Shaping an antibody Fv against HypA

The site on hydrogenase maturation factor HypA from Aquifex aeolicus posed a problem of mixed chemistry. Nonpolar methionine, phenylalanine and leucine side chains lay among glutamates, a histidine and other polar groups on a largely helical surface. An antibody had to cover the oily patches without leaving their polar neighbors short of hydrogen-bonding partners.

The target sequence was: MHEFSIVQSLLTLIEDYARENNAKSVTKVVVSIGVLSGVEPHLLEMAFNTFKEGTVAEKAELIMEIEKLKIKCMDCGKESEKEELNMLCPGCGSLNTQIISGQDMFLKSLELEVD

The starting Fv was: VH: EVQLVQSGAEVKKPGASVKVSCKASGYDFDDDYIHWVRQAPGQGLEWIGGIIPTFELIKYRRKFQGRVTMTADTSTSTVYMELSSLRSEDTAVYYCTRTSLRSPLYPLDYWGQGTLVTVSS VL: DVQVTQSPSSLSASVGDRVTITCRSSQSLTGSGGRSYLSWYLHKPGKAPQLLIYGNSNRASGVPDRFSGSGSGTDFTLTISSLQPEDFATYYCLQTKGGPWTFGQGTKVEIK

Predicted structure:
Amino acid sequence: MHEFSIVQSLLTLIEDYARENNAKSVTKVVVSIGVLSGVEPHLLEMAFNTFKEGTVAEKAELIMEIEKLKIKCMDCGKESEKEELNMLCPGCGSLNTQIISGQDMFLKSLELEVD
Amino acid sequence: EVQLVQSGAEVKKPGASVKVSCKASGYDFDDDYIHWVRQAPGQGLEWIGGIIPTFELIKYRRKFQGRVTMTADTSTSTVYMELSSLRSEDTAVYYCTRTSLRSPLYPLDYWGQGTLVTVSS
Amino acid sequence: DVQVTQSPSSLSASVGDRVTITCRSSQSLTGSGGRSYLSWYLHKPGKAPQLLIYGNSNRASGVPDRFSGSGSGTDFTLTISSLQPEDFATYYCLQTKGGPWTFGQGTKVEIK
Repeated sequence: MHEFSIVQSLLTLIEDYARENNAKSVTKVVVSIGVLSGVEPHLLEMAFNTFKEGTVAEKAELIMEIEKLKIKCMDCGKESEKEELNMLCPGCGSLNTQIISGQDMFLKSLELEVD
Repeated sequence: EVQLVQSGAEVKKPGASVKVSCKASGYDFDDDYIHWVRQAPGQGLEWIGGIIPTFELIKYRRKFQGRVTMTADTSTSTVYMELSSLRSEDTAVYYCTRTSLRSPLYPLDYWGQGTLVTVSS
Repeated sequence: DVQVTQSPSSLSASVGDRVTITCRSSQSLTGSGGRSYLSWYLHKPGKAPQLLIYGNSNRASGVPDRFSGSGSGTDFTLTISSLQPEDFATYYCLQTKGGPWTFGQGTKVEIK
């Protein structure tokens, strides 16, 4: 139930932001979901739709943006988007690479309705 | 094997309350969204609400807000629905049913056998 | 709240006929990831309802190939390609995109 725990925490954060900004409602929630995050998008969306009722985000639209794996080669410096989910630099064949994106899930933006 | 076993039929007078139980077995109860659905004679299926015991999340259809209470006892894998201020139109078969909170998501894939509640003067 | 409306309310058909039932939603049931939050159930008197189709087009385990779901957005169809005697039942669509979850009014299928 990883996705349901994430949404519970996300909605707490959203309510805090709305209160700090005196928002009447939240109209849009945009999240980024990395391909390596372990988050299942349709489960996350169902959890959001279930938990948002009775909150300031009750009528909010959830937008899920899937973030591809990107790596930086520490040997040649090339940044690459990966179709295969491995750490191999396609330019020079090095395994000395660092993940730039695609590992995390995070809140990107909110749209608020204020007075 | 997933099983949902409900308590037996009830006959009640208007104004009374009824509490129906739903015992789950054959799986980890904490991974479920347990719903209650009813069917009055000659009518369609009506979603009443549901409970996710692990998150203490409870949702009711607005029509039932204030008259329905759903609780869970995780030690016995049992969910309860109590409906108060009964009226004749509450006469129905009441079902518990589940949605697994795992992928793939199968809404209302297992159902209890149903509990007939009759409200008569 | 999201409303769903089925048609027809009832129909009579013969064994072997192709049967279609429609479900129309007041709001799109398509999620951000492209999934449809629409399922179909079969209900016979004296028995619990049975899941037939989930995610609009996926058959539940053990459901015969003659059952199929199609459509998108607000308009959905359950098709029984060759009606069998055991298919006499009332059929319901269910939307699960918005709480409260809502069933259609039901379609009674009678075998001649």

None of these antibodies was made or assayed, and all structures and binding effects were computed. Residues are numbered sequentially along each chain.

The starting design served as the current lead. The first variant combined heavy-chain I58P and L105D with light-chain S32Y, and its predicted binding was essentially unchanged. In CDR-L1, Tyr32 lost the serine's hydrogen bond to the backbone of target Met64 but lay against target Pro41, His42, Met64 and Ile66. In CDR-H3, Asp105 surrendered most of the leucine's contact with target Leu43 and Met46, while heavy-chain position 58 stayed out of contact. Gains and losses may have cancelled, and the lead was retained.

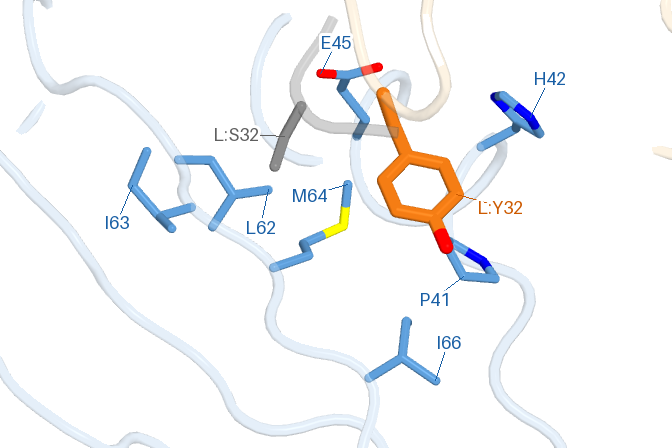
Light-chain S32Y is shown with the old side chain gray, the new one orange, and target residues including Pro41, Met64 and Ile66 blue. These views use one predicted model apiece and draw its polar contacts as dashes; only those that persist from model to model count as bonds in the text.

Next to the current lead, a variant with heavy-chain I52F and light-chain S32V and Y37K was predicted to bind worse. Phe52 in CDR-H2 reached beyond target Phe4 to Met46 and Phe51, and light-chain Lys37 formed a salt bridge with target Glu45. However, the tyrosine's packing against that glutamate disappeared, light-chain Val32 lost the bond to target Met64, and the antibody shifted. The new contacts apparently did not repay these changes.

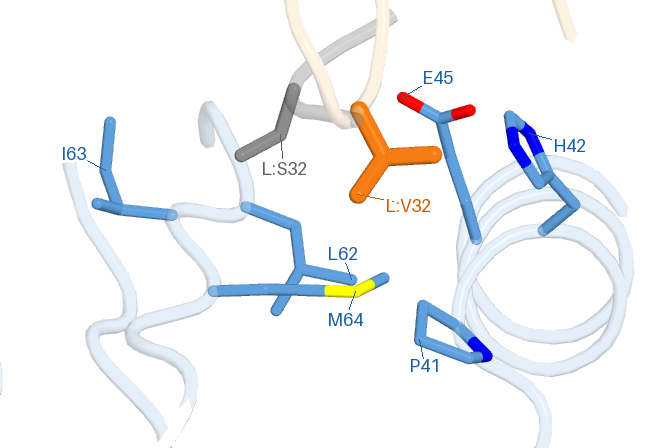
Light-chain S32V is shown with target Pro41, His42, Glu45 and Met64.

Carrying heavy-chain L101F and light-chain S32P and G99T, the antibody was predicted to bind far worse than the current lead. Heavy-chain Leu101 had covered target Met1 and Phe4, and light-chain Ser32 had bonded to target Glu45 through its backbone. Proline lacks a backbone amide hydrogen and might have disturbed that bond, but the modelled complex was too uncertain to assign a cause.

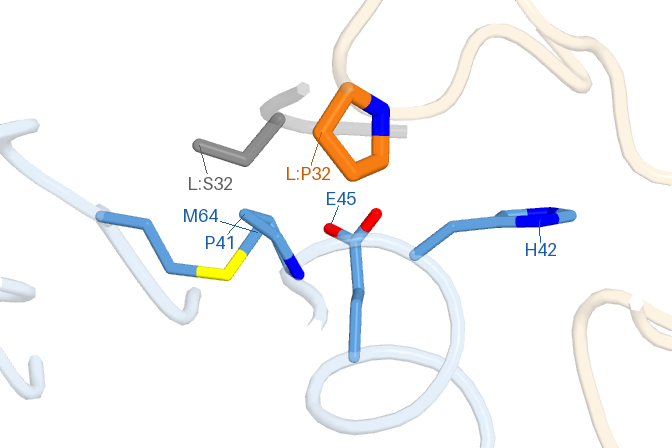
Light-chain S32P is shown near target Glu45 and Met64, with the old binder overlaid on the new pose.

The variant with heavy-chain D30E and L105D and light-chain W101R was expected to bind less strongly. Heavy-chain Leu105 and light-chain Trp101 had both rested against target Met46, and their charged replacements largely withdrew as the antibody moved. Heavy-chain Glu30 lost only a marginal contact with target Met1. Stripping nonpolar cover from the Met46 region was a plausible cause.

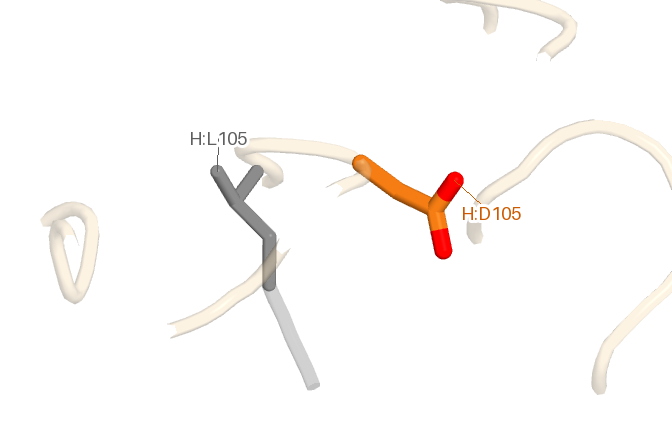
Heavy-chain L105D is shown with the old binder overlaid on the new pose and no target residue near enough to draw.

For predicted binding, light-chain S32F, G99Y and P100Y were together detrimental. Phe32 in CDR-L1 covered target Pro41, Met64 and Ile66, and in CDR-L3 Tyr99 met target Glu53 while Tyr100 found no lasting partner. Nearby light-chain Lys97 lost its backbone hydrogen bond to target Asn49, suggesting that replacing both glycine and proline had altered the loop's shape.

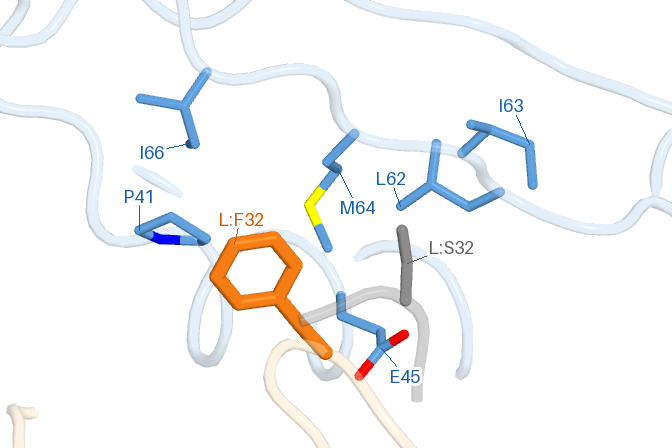
Light-chain S32F is shown with target Pro41, Glu45, Met64 and Ile66.

Heavy-chain L105W with light-chain S32H and R35N amounted to a predicted loss for binding. The original side chains had touched target Leu43 and Met46, Ile63 and Met64, and His42, respectively. No reliable arrangement emerged for the variant, so contacts could not explain the result.

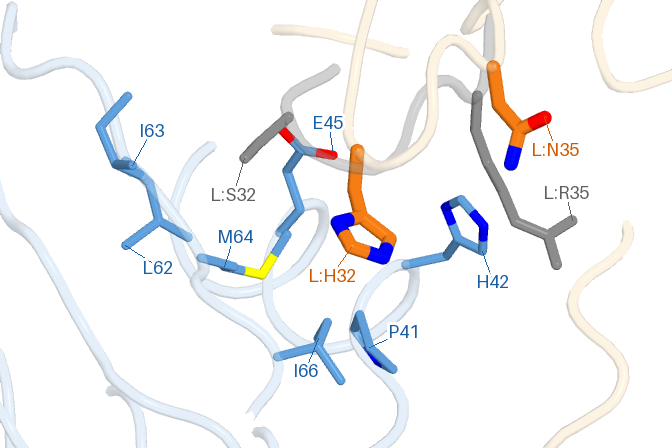
Light-chain S32H and R35N are shown with target Pro41, His42, Glu45 and Met64.

Beside the current lead, the variant with heavy-chain L101F and light-chain S32Y and G99A was predicted to bind about equally well. Heavy-chain Phe101 added target Met46 and Ala47 to its neighbors, light-chain Tyr32 reached target Pro41 and Ile66, and light-chain Ala99 met target Thr50 and Glu53. The antibody shifted, however, and heavy-chain Phe55 left target Met1, Phe4 and Ser5, perhaps offsetting those gains. The lead stood.

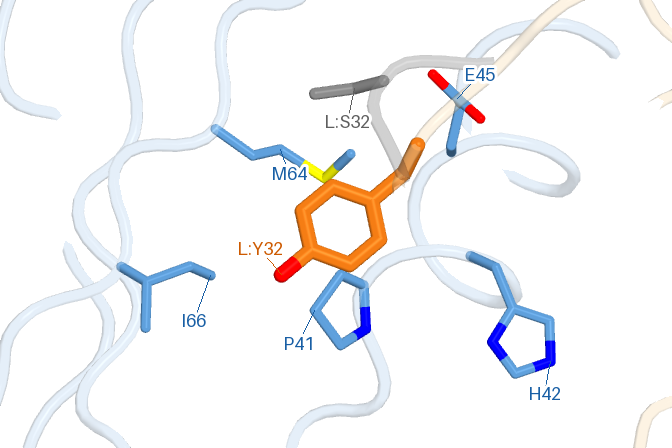
Light-chain S32Y is shown near target Pro41, Met64 and Ile66, with the old binder overlaid on the new pose.

With heavy-chain T54I alone, the antibody was predicted to bind far worse. Thr54 in CDR-H2 had touched target Met1, and isoleucine replaced its hydroxyl with extra hydrocarbon. The variant could not be placed reliably on the target, leaving the large loss unexplained.

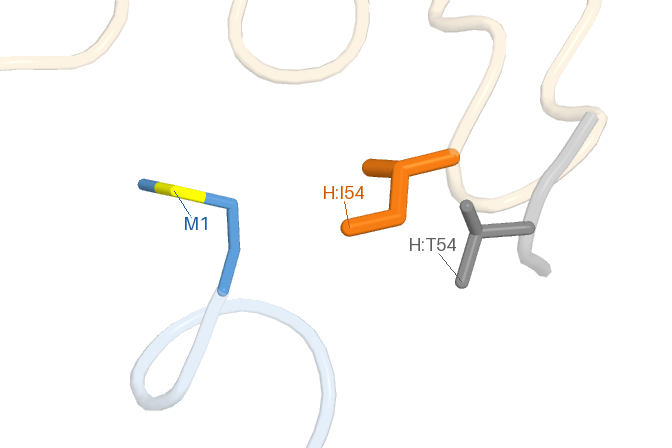
Heavy-chain T54I is shown with target Met1.

When heavy-chain T54I came with heavy-chain K59H and light-chain S32H, the variant was expected to bind about as strongly as the current lead. In a shifted complex, heavy-chain Ile54 made no lasting contact, heavy-chain His59 hydrogen-bonded to target Glu53 and the Thr50 backbone, and light-chain His32 covered target Pro41, Met64 and Ile66. The cost of T54I thus seemed to depend on its surroundings. These mutations were not kept.

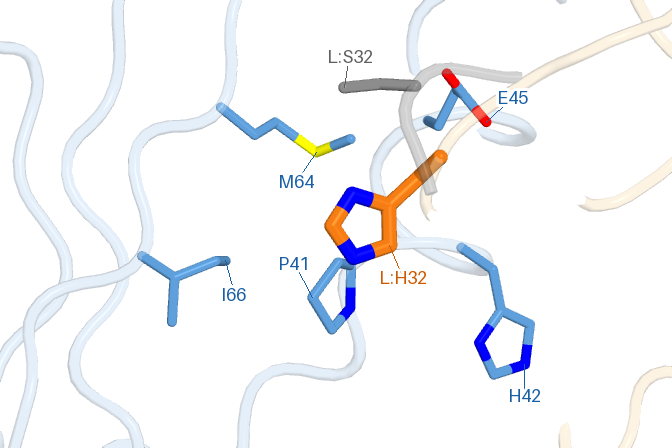
Light-chain S32H is shown near target Pro41, Met64 and Ile66, with the old binder overlaid on the new pose.

Heavy-chain Y33F and F55D with light-chain G99A brought a predicted gain for binding. Without its hydroxyl, the CDR-H1 ring at position 33 touched target Phe4 and Phe51 as well as Thr50. Asp55 in CDR-H2 traded broad packing around target Phe4 for a hydrogen bond to target Ser5, and light-chain Ala99 settled against target Thr50. A closer fit around that threonine may have helped, although no mutation could be credited separately. This variant became the current lead.

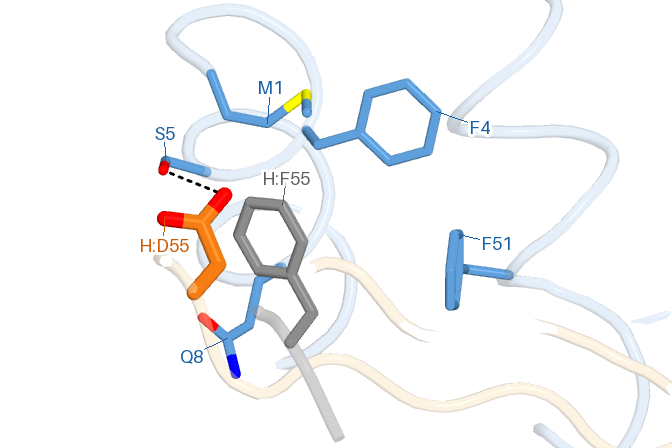
Heavy-chain F55D is shown with target Met1, Phe4, Ser5, Gln8 and Phe51.

Compared with that lead, a variant adding heavy-chain S103N and light-chain S32Y and W101Y was predicted to bind better. Light-chain Tyr32 again spread over target Pro41, Met64 and Ile66, a nonpolar patch suited to a ring. Light-chain Tyr101 kept a hydrogen bond to target Thr50 but gave up the tryptophan's contact with Met46. Heavy-chain Asn103 had no stable partner, although neighboring Pro104 gained target Leu43. Elsewhere, heavy-chain Asp55 switched to the backbone of target Met1, and heavy-chain Phe33 left target Phe4 and Phe51. Earlier S32Y variants had been neutral, so the credit belonged to the combination, which became the current lead.

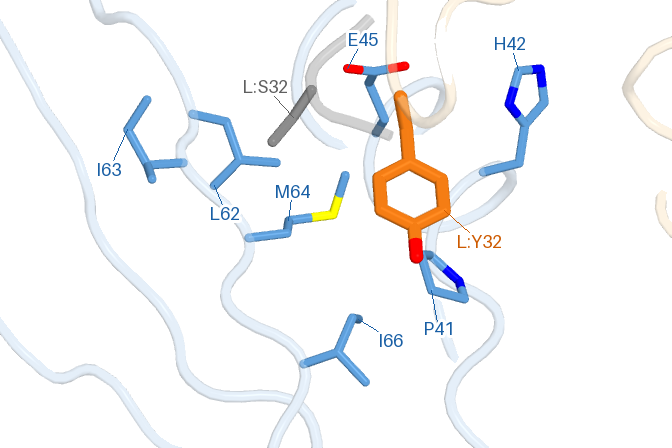
Light-chain S32Y is shown with target Pro41, Glu45, Met64 and Ile66.

Bearing heavy-chain P104L and light-chain K97Y and G98L, the antibody was predicted to bind like the current lead. Heavy-chain Leu104 added contact with target His42, and light-chain Leu98 leaned on target Asn49. In possible compensation, heavy-chain Arg62 lost its salt bridge to target Glu53 and light-chain Tyr32 left target Ile66. The lead was unchanged.

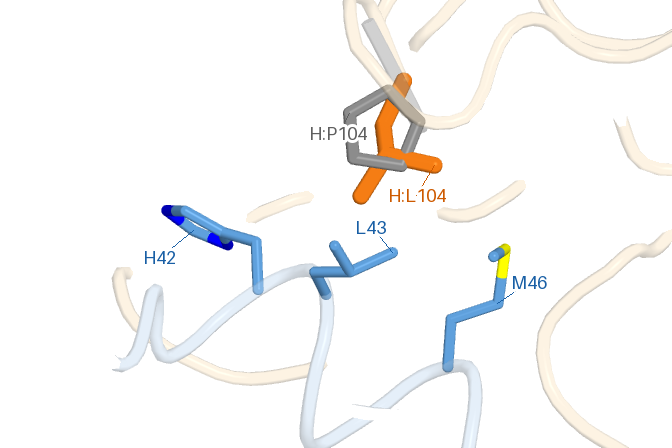
Heavy-chain P104L is shown with target His42, Leu43 and Met46.

The light-chain A99T variant was expected to bind about as strongly as the lead and was not adopted. Threonine preserved the contact with target Thr50 but lost a backbone hydrogen bond to target Asn49. The position apparently had room for a slightly larger side chain without rewarding it.

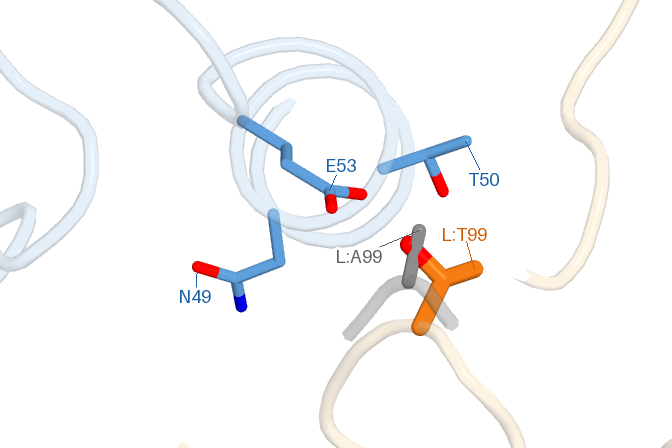
Light-chain A99T is shown with target Asn49, Thr50 and Glu53.

In terms of modelled binding, heavy-chain I52V with light-chain Y32I and G98Q was detrimental. The shorter heavy-chain Val52 kept target Phe4 but lost Phe51, and light-chain Ile32 fell short of target Ile66 while adding contacts with His42 and Glu45. Light-chain Gln98 rested on target Asn49. Reduced reach into the nonpolar patches may have outweighed the additions.

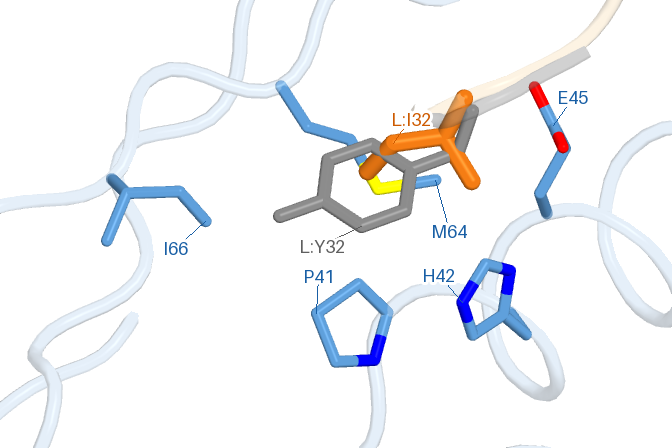
Light-chain Y32I is shown with target Pro41, His42, Glu45, Met64 and Ile66.

Light-chain G33E gave a slight predicted gain for binding. The CDR-L1 glycine had made no consistent contact, whereas glutamate hydrogen-bonded to target His42. A carboxylate is a good acceptor for a histidine ring, and with the other contacts unchanged, this bond was the likely explanation. The variant became the current lead.

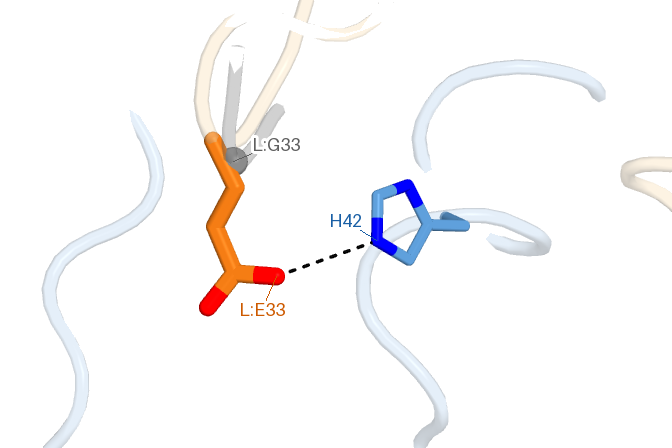
Light-chain G33E is shown with target His42.

Next to this lead, the light-chain G98H variant was predicted to bind about equally well. Histidine lay against target Asn49 and hydrogen-bonded to target Lys52, but light-chain Lys97 lost its backbone bond to that asparagine. The exchange appeared even, and glycine was retained.

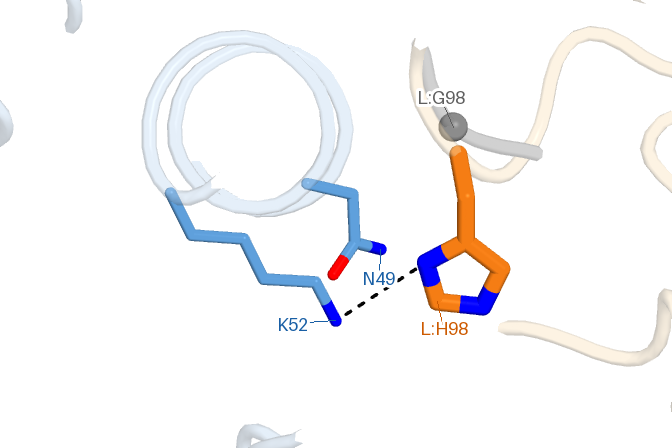
Light-chain G98H is shown with target Asn49 and Lys52.

Carrying heavy-chain D55F, I58P and L105D, the antibody was predicted to bind like the current lead, which stayed in place. The restored heavy-chain Phe55 exchanged a hydrogen bond for packing against target Met1 and Phe4, suggesting that aspartate was not essential there. Heavy-chain Pro58 only grazed target Phe51, as isoleucine had. Heavy-chain Asp105 hydrogen-bonded to target His42, by now the leucine's packing partner, which may explain why the charge was tolerated.

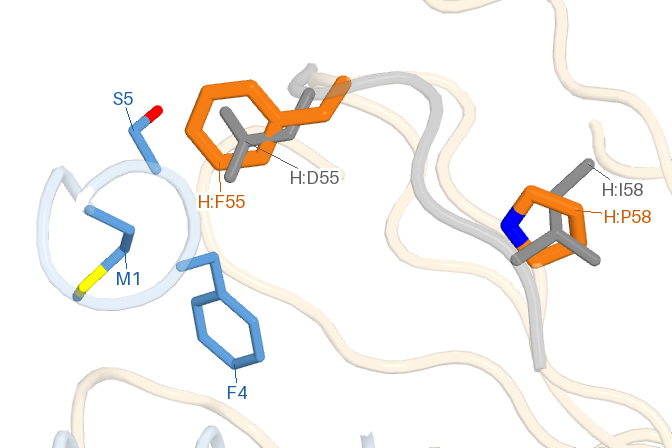
Heavy-chain D55F and I58P are shown with target Met1, Phe4 and Ser5.

Made alone on the current lead, heavy-chain T54I was expected to leave binding about as strong, and it was not kept. Threonine no longer had a stable contact, and isoleucine only brushed target Met1. A mutation with a large predicted cost in the starting design was neutral here, possibly because the position had moved away from the target.

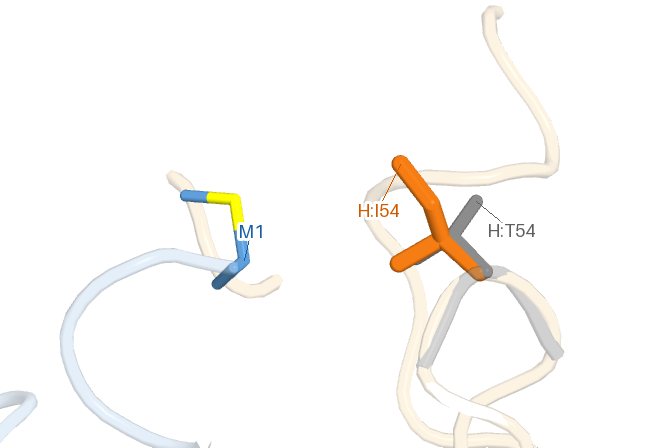
Heavy-chain T54I is shown beside target Met1.

As far as predicted binding went, light-chain K97Y was neutral, and lysine was retained. The backbone bond to target Asn49 disappeared, as did contacts from heavy-chain Pro104 and Leu105 to target His42, Leu43 and Met46. The contacts did not explain why these losses cost so little.

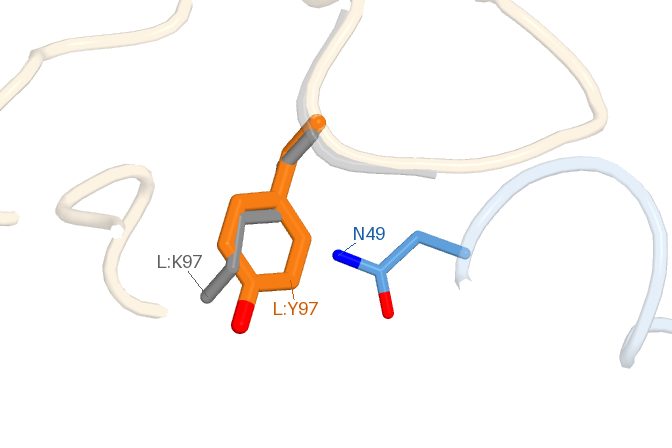
Light-chain K97Y is shown with target Asn49.

The best design overall carried heavy-chain Y33F, F55D and S103N with light-chain S32Y, G33E, G99A and W101Y. It was predicted to bind far better than the starting antibody, through a confidently modelled interface.

Its sequence was: VH: EVQLVQSGAEVKKPGASVKVSCKASGYDFDDDFIHWVRQAPGQGLEWIGGIIPTDELIKYRRKFQGRVTMTADTSTSTVYMELSSLRSEDTAVYYCTRTSLRNPLYPLDYWGQGTLVTVSS VL: DVQVTQSPSSLSASVGDRVTITCRSSQSLTGYEGRSYLSWYLHKPGKAPQLLIYGNSNRASGVPDRFSGSGSGTDFTLTISSLQPEDFATYYCLQTKGAPYTFGQGTKVEIK

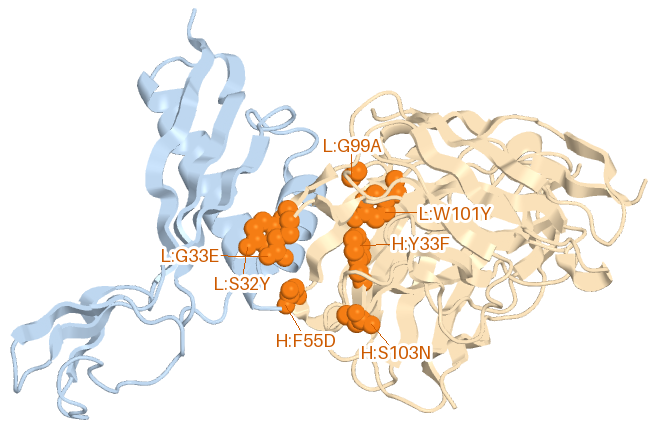
The final complex is shown with the target pale blue, the binder pale orange, and side chains that differ from the start as orange spheres.

Taken together, the predictions favored covering the nonpolar patches while supplying polar partners around them. Heavy-chain Ile52, Leu57 and Leu101 provided sizeable aliphatic side chains for the region around target Phe4 and Phe51. Light-chain Tyr32 spanned target Pro41, Met64 and Ile66, although a ring there never guaranteed improvement. Target Thr50 was met by heavy-chain Phe33, a small residue at light-chain position 99 and a hydrogen bond from light-chain Tyr101.

Among polar contacts, the favored design offered light-chain Glu33 to target His42, light-chain Tyr37 and the Tyr32 backbone to target Glu45, and positively charged heavy-chain Lys59 and Arg62 to target Glu53. Heavy-chain position 55 accepted either aspartate or phenylalanine, and added bulk at light-chain positions 97 and 98 brought no predicted benefit.

The predictions disfavored combinations that placed proline, valine or isoleucine at light-chain position 32, crowded CDR-L3 with adjacent tyrosines, or put charges at both heavy-chain position 105 and light-chain position 101 beside target Met46. These warnings came from grouped mutations, and heavy-chain T54I showed that even a single mutation had to be judged within the antibody that carried it.